The target was a DUF3791 domain-containing protein from an unclassified Adlercreutzia.

Target sequence: MAKDSEKMVDYMVMIVNEYADFSGISQKEAFSRLLSCGGIDALEESYEIEHTLPVSSTLDALNALYARSRAGLA

Starting nanobody, numbered sequentially along the chain: QVQLQESGGGLVQAGGSLRLSCAASAALSSFRYIGWYRQAPGKERAAAAAAANDNIPYAADSVKGRFTISRDNAKNTVYLQMNSLKPEDTAVYYCAARLVSDPSPRYWGQGTQVTVSS

Computed backbone of the complex, before any changes:
């Protein structure tokens, strides 16, 4: 397994855990929410850029993505 | 739909400079990020330089200090100033952007060829 893949997975796990704390929910529920709204895919797609940004900025963006999905948009 | 249109590619000698432009069909403030990915022959497409929505610059280690991102919000355009070009910078450069609060995959331009001769 390439070292880049390990770092990306570690980053994504960290973000899911931080999202859980940010949202006041369990880690399982955080992962489920982010998977359902395309957030996990977005993190993977944009890893090269996203991991260099403040965590709070990433959490705000993921929360906005989840909120939009709950509004029934696409 | 967001449309992205690149321009400014071409042939240049090593050590030279080029400036790429990417005109977007939406306000730059609507993007989580907008910037440049590149794909050299036989390699995967990789991020080169980008600007996040708070104007936080990103640059890959291979281009730091040589590539600079700037923007013109009135024209919905981002620029990539490429200096001290090297043969390994030869690639197709794609403008790419991701919208804030949108599950859609990121948007891509059609690409512009940059060729750096030794």
């Amino acid at each position: 397994m390439a070292k880049d893949s390990e770092k990306m997975v570690d980053y994504m796990v960290m973000i899911v855990n931080e999202y859980a704390d940010f949202s006041g929910i369990s880690q399982k529920e955080a992962f489920s929410r982010l998977l359902s709204c395309g957030g996990i895919d977005a993190l993977e797609e944009s890893y090269e850029i996203e991991h260099t940004l403040p965590v709070s900025s990433t959490l705000d963006a993921l929360n906005a993505l989840y909120a939009r999905s709950r509004a029934g948009l696409a | 739909q967001v449309q992205l249109q690149e321009s400014g590619g071409g042939l240049v000698q090593a050590g030279g400079s080029l400036r790429l432009s990417c005109a977007a069909s939406a306000a730059l403030s609507s993007f989580r990020y907008i910037g440049w990915y590149r794909q050299a022959p036989g390699k995967e497409r990789a991020a080169a330089a980008a600007a996040a929505n708070d104007n936080i610059p990103y640059a890959a280690d291979s281009v730091k200090g040589r590539f600079t991102i700037s923007r013109d919000n009135a024209k919905n355009t981002v620029y990539l100033q490429m200096n001290s070009l090297k043969p390994e910078d030869t690639a197709v450069y794609y403008c790419a952007a991701r919208l804030v609060s949108d599950p859609s995959p990121r948007y891509w331009g059609q690409g512009t060829q940059v060729t750096v001769s030794s």

None of these binders was made or assayed, and all structures and effects on binding are predictions.

## Variant 1: S101W

S101W, in CDR3, came out behind the starting nanobody in the prediction. Like serine, tryptophan lay against the target's A64 and hydrogen-bonded to its R68 through the backbone. The neighbouring binder residue D102, however, lost its salt bridge to R68, suggesting that the bulky ring disturbed this part of the loop. The starting sequence remained the working design.

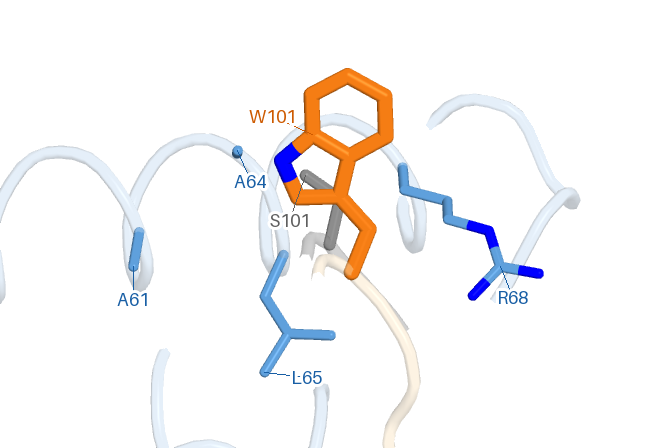
S101W near the target's A64 and R68, with the old side chain in gray, the new one in orange and target residues in blue. The close-ups each come from a single predicted structure, whose polar contacts are dashed; some don't hold up in repeat predictions, and the text doesn't count them.

## Variant 2: D54E

Predicted affinity was far lower with D54E in CDR2. The aspartate had only grazed the target's S57, yet lengthening it by a methylene left the complex without a reliable model. So marginal a contact did not explain the result.

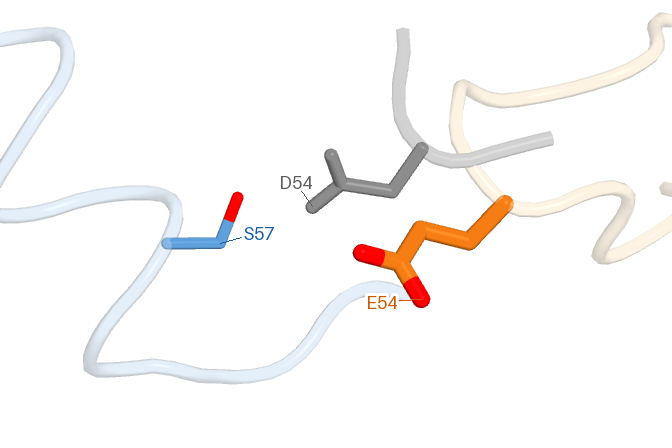
D54E beside the target's S57.

## Variant 3: R106K

The CDR3 edit R106K lowered predicted affinity. Lysine preserved the positive charge, the packing against the target's E45 and the backbone-mediated hydrogen bonds with that residue. The contacts thus gave no clear reason for the decline, and arginine was retained.

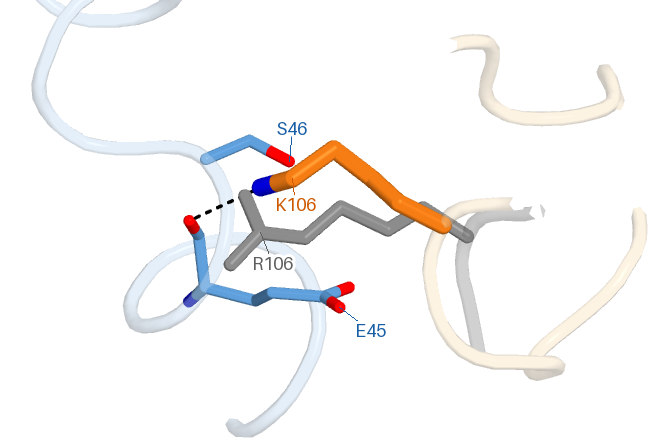
R106K with the target's E45 and S46.

## Variant 4: Y58W

Y58W, in CDR2, came out far behind in the prediction. Tyrosine had rested against the target's E48, I49 and T52, whereas the tryptophan variant could not be placed with confidence. The larger, fused ring may have fitted this helical surface poorly.

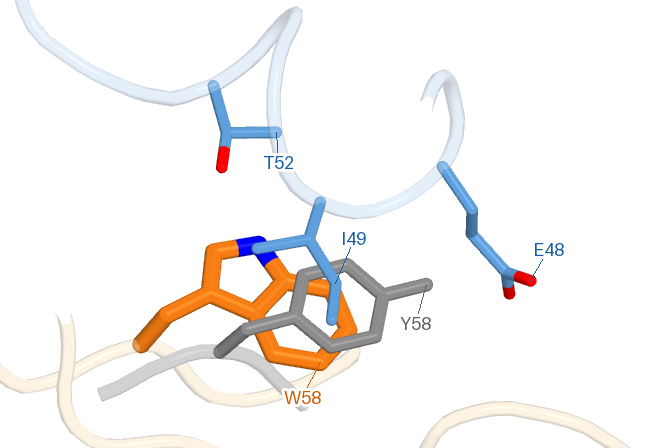
Y58W with the target's E48, I49 and T52.

## Variant 5: R32Y/S101I

With R32Y/S101I, predicted affinity fell sharply. In CDR1, R32 had formed a salt bridge with the target's E50, hydrogen-bonded to S57 and touched A61, while the binder's S101 had met A64 and R68. Tyrosine removed the charge at one site and isoleucine added branched bulk at the other. No dependable binding mode emerged, and the edits' effects could not be separated.

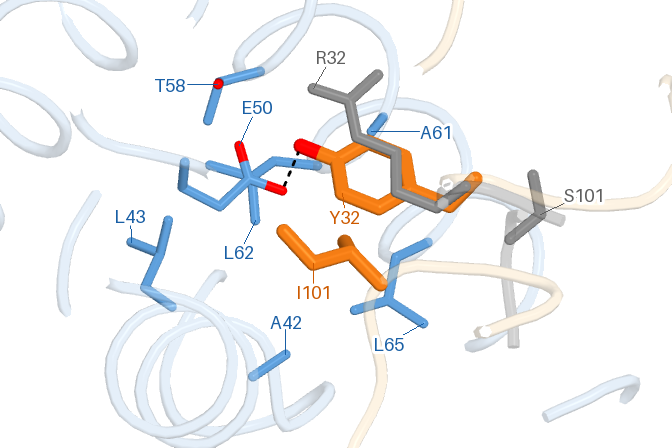
R32Y/S101I among target residues including E50, A61 and L65.

## Variant 6: S101N

S101N came out ahead in the prediction and became the working design. Asparagine kept serine's contact with the target's A64 and its backbone hydrogen bond to R68 and, unlike tryptophan, spared the salt bridge of the binder's D102. A modest polar side chain may have suited this spot beside a charged pair, although no new contact accounted for the gain.

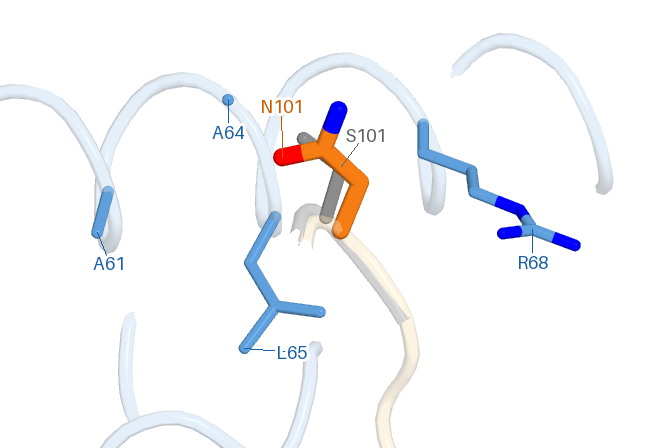
S101N near the target's A64 and R68.

## Variant 7: R106K

Made in the design carrying N101, R106K gave a much lower predicted affinity. Lysine still lay against the target's E45 and bonded to its backbone, but the hydrogen bond from the binder's own backbone disappeared. That loss may have contributed, though it could not be the whole cause, since lysine had also fallen behind with the bond intact.

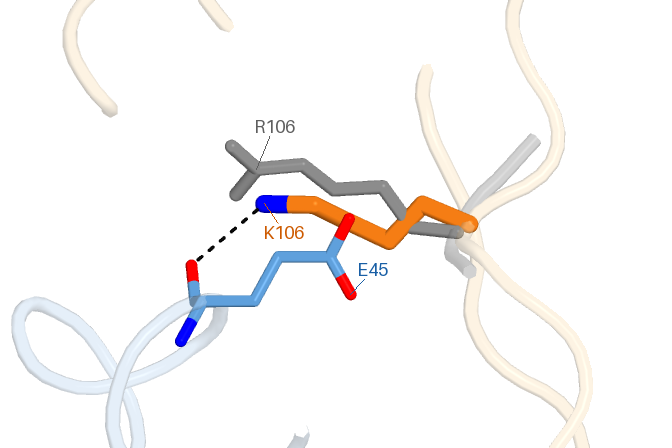
R106K beside the target's E45.

## Variant 8: V100D

The prediction put V100D, in CDR3, far behind the working design. Valine had made no persistent target contact, and aspartate merely brushed the target's A61, but the nanobody shifted. Its R32 gained hydrogen bonds to the target's S57 backbone and T58, and its R98 gained a salt bridge to E50. Meanwhile, the binder's Y33 and Y37 lost their packing on S46 and I49, respectively, and its A47 lost a backbone hydrogen bond to E48. An added negative charge near this acidic surface may have driven the rearrangement.

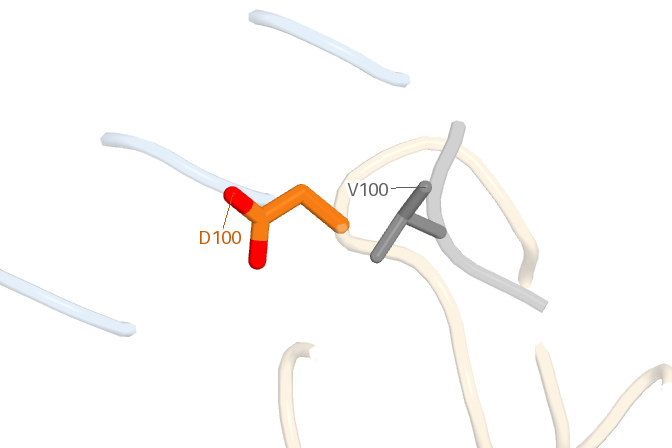
V100D, with no target residue near enough to be drawn.

## Variant 9: Y58H/D102N

Predicted affinity dropped steeply for Y58H/D102N, and the model settled on no trustworthy arrangement. Histidine offered a smaller, more polar ring where tyrosine had covered the target's E48, I49 and T52, and asparagine removed the charge that had paired with the target's R68. Either edit, or both, could have been responsible.

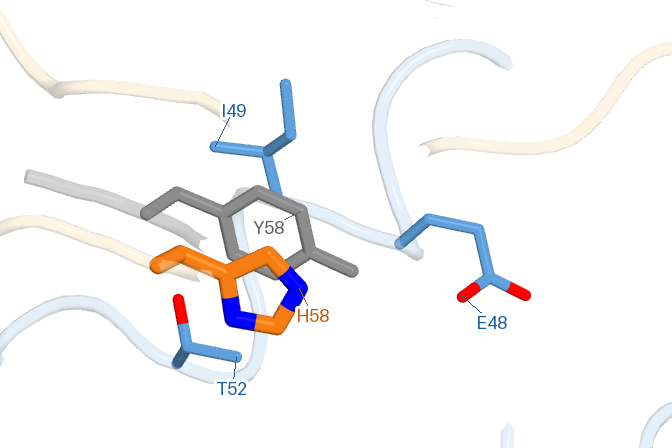
Y58H with the target's E48, I49 and T52.

## Variant 10: R98H

R98H, in CDR3, fell far behind in the prediction. Arginine had lain against the target's A42 and formed a salt bridge with its E45, whereas the histidine variant had no reliable placement. Being shorter and mostly uncharged at neutral pH, histidine probably could not sustain that pairing.

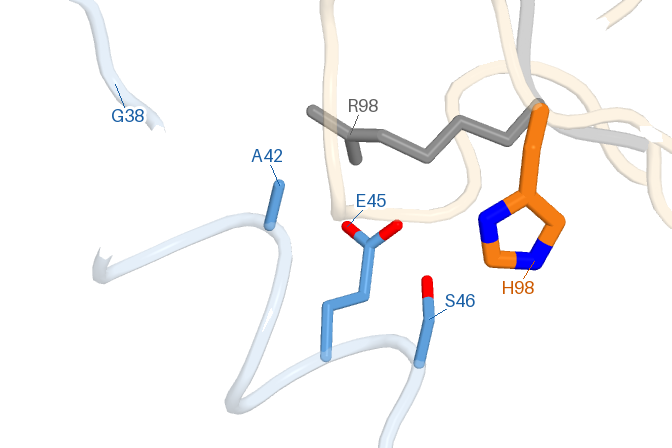
R98H laid onto the earlier design's pose, near the target's A42 and E45.

## Variant 11: N101Y/R106K

The pair N101Y/R106K gave far lower predicted affinity. Tyrosine kept asparagine's contacts and added packing on the target's R68, while lysine kept arginine's and added a salt bridge to the target's E45. However, the binder's D102 lost its salt bridge to R68, as it had with tryptophan at 101. This pointed again to interference from a large ring, but R106K had been unfavourable alone, so the decline could not be assigned to tyrosine.

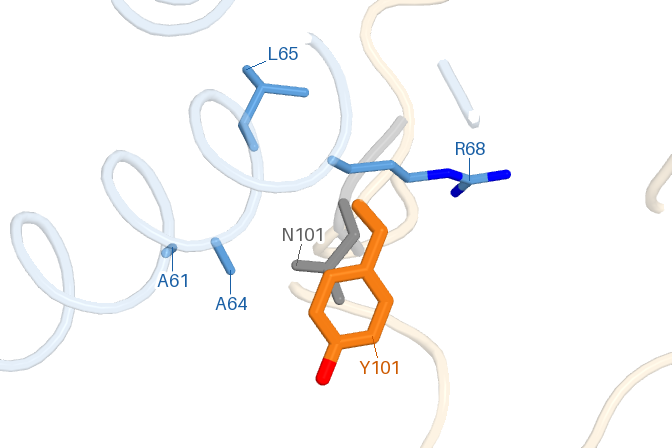
N101Y near the target's A64 and R68.

## Variant 12: R32I/N53P

Predicted affinity rose with R32I/N53P, and both edits joined N101 in the working design. I32 gave up arginine's contacts with the target's E50, S57 and A61, and only skimmed L53 and S57. Position 53, in CDR2, made no lasting target contact as either asparagine or proline.

The nanobody also moved. Its Y33 left the target's S46 for L53, which the binder's A52 no longer touched. In the framework, A47 gained packing on the target's I49, and R45 formed a salt bridge with the target's E45. Better hydrophobic contact around I49 and L53, perhaps with a loop stiffened by proline, may have outweighed the lost polar bonds. Neither edit was examined alone.

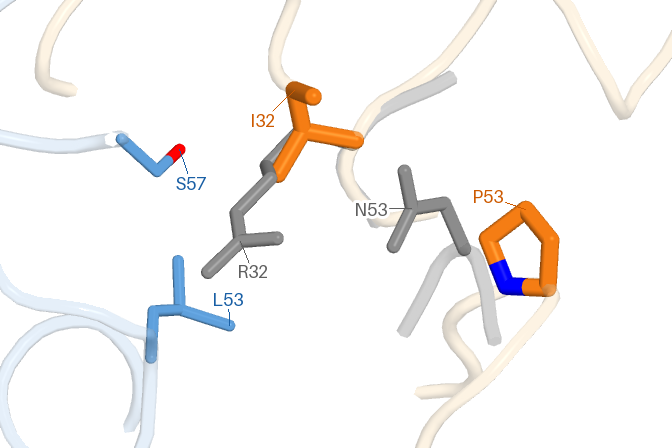
R32I/N53P near the target's L53 and S57, with the old binder laid onto the new pose.

## Variant 13: V100I

V100I came out far behind the new working design in the prediction. Valine now lightly touched the target's S57 and A61, and with isoleucine the binding mode became uncertain. These faint contacts explained little, although the poor results with both aspartate and isoleucine suggested that the loop depended on valine's shape.

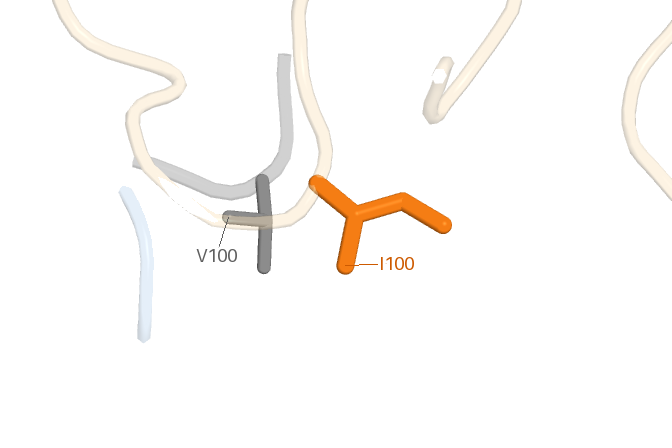
V100I laid onto the earlier design's pose, with no target residue close enough to be drawn.

## Variant 14: R106W

For R106W, predicted affinity was much lower, and no credible complex was obtained. In the shifted arrangement, the binder's R106 sat close to the target's R68, so tryptophan removed a potential repulsion. The contacts did not explain the decline. Since lysine had also been unfavourable, arginine may have supported CDR3 through more than its charge.

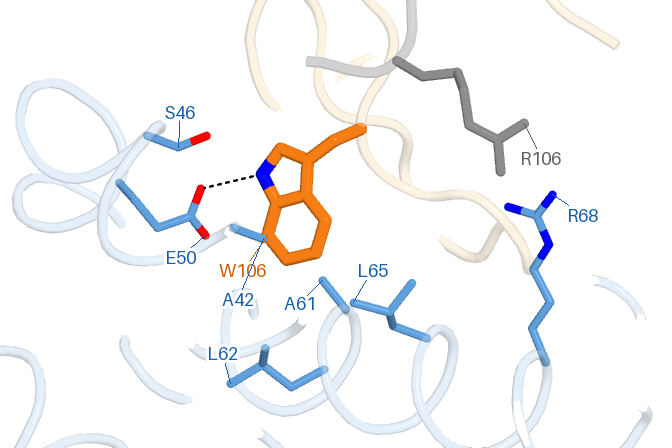
R106W among target residues including E50, L65 and R68.

## Variant 15: N101S

Restoring the original serine with N101S left the variant far behind in the prediction. Asparagine had touched the target's A64 and bonded to R68 through its backbone, whereas the revertant could not be positioned reliably. The preference for asparagine thus persisted after the shift, possibly through an effect on loop conformation.

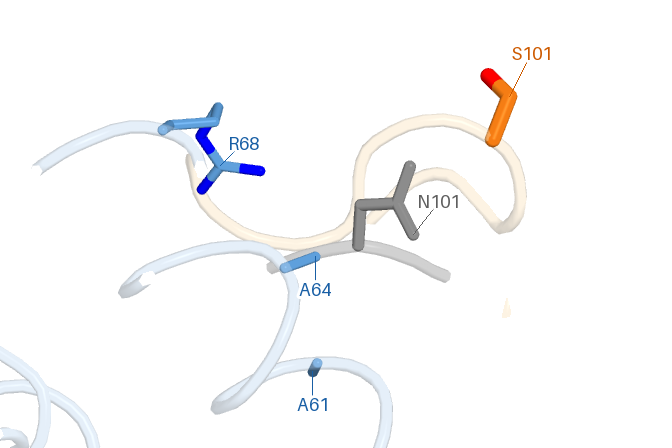
N101S laid onto the earlier design's pose, near the target's A64 and R68.

## Variant 16: Y33W

Y33W, in CDR1, greatly reduced predicted affinity. Tyrosine had lain across the target's I49 and L53, but the tryptophan variant yielded no convincing placement. As at binder position 58, the larger ring may not have fitted, despite the hydrophobic surface available.

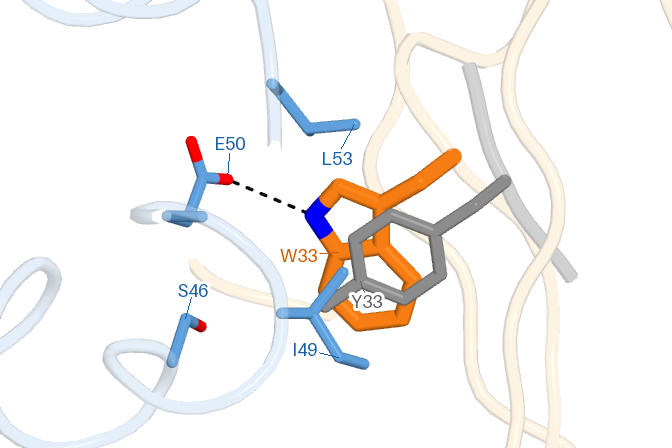
Y33W with the target's S46, I49, E50 and L53.

## Variant 17: S104R

S104R, in CDR3, came out ahead in the prediction and was kept. Serine had touched the target's A42 and hydrogen-bonded to its E45, whereas arginine packed against both. Elsewhere, the binder's Y58 gained packing on the target's T52, and P103 gained packing on E50 while losing a backbone hydrogen bond to S46. The binder's R45 lost its salt bridge to E45, and N101 left the target's A64. A long, positive side chain plausibly suited this acidic surface, although R104 formed no salt bridge itself.

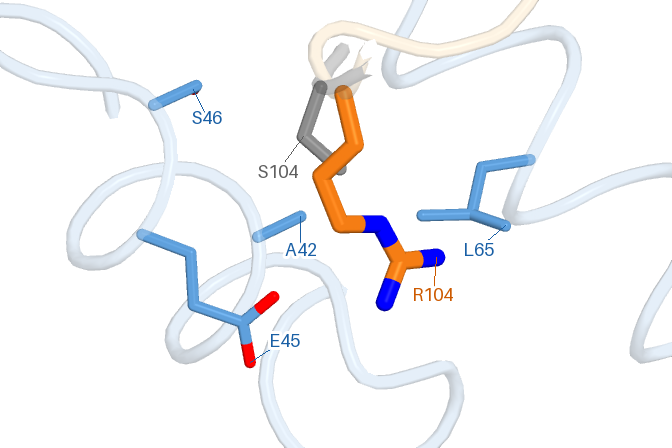
S104R with the target's A42, E45, S46 and L65.

## What the predictions favoured

The best design carried R32I/N53P/S101N/S104R. Its predicted affinity was far higher than that of the starting nanobody, and its interface was modelled with confidence.

Final sequence: QVQLQESGGGLVQAGGSLRLSCAASAALSSFIYIGWYRQAPGKERAAAAAAAPDNIPYAADSVKGRFTISRDNAKNTVYLQMNSLKPEDTAVYYCAARLVNDPRPRYWGQGTQVTVSS

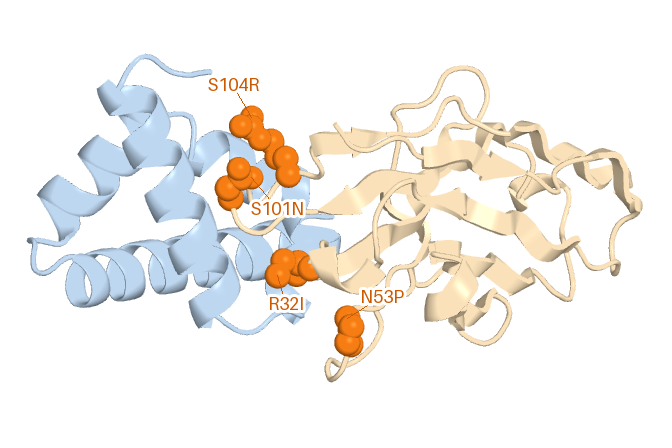
The final complex, with the target in pale blue, the binder in pale orange and side chains differing from the start as orange spheres.

The predictions favoured covering the target's I49 with tyrosines and small residues. The binder's Y33, Y37, A47, A50 and Y58 all met it, with Y33 extending to L53 and Y58 to E48 and T52. At the edge of this patch, the binder's N55 lay against the target's P54.

CDR3 supplied complementary charge and further packing. R98, initially paired with the target's E45, ended in a salt bridge with E50 and a hydrogen bond to the S57 backbone. The target's R68 was held by the acidic D102 and the backbone of N101. P103 fitted against the target's A42, E50, A61 and L62, and R104 against A42 and E45.

On the binder, the predictions favoured arginine at 98, 104 and 106, asparagine at 101, and I32 together with P53. They argued against tryptophan at 33 or 58, large rings at 101 that might separate D102 from the target's R68, and even the conservative edits D54E, V100I and R106K.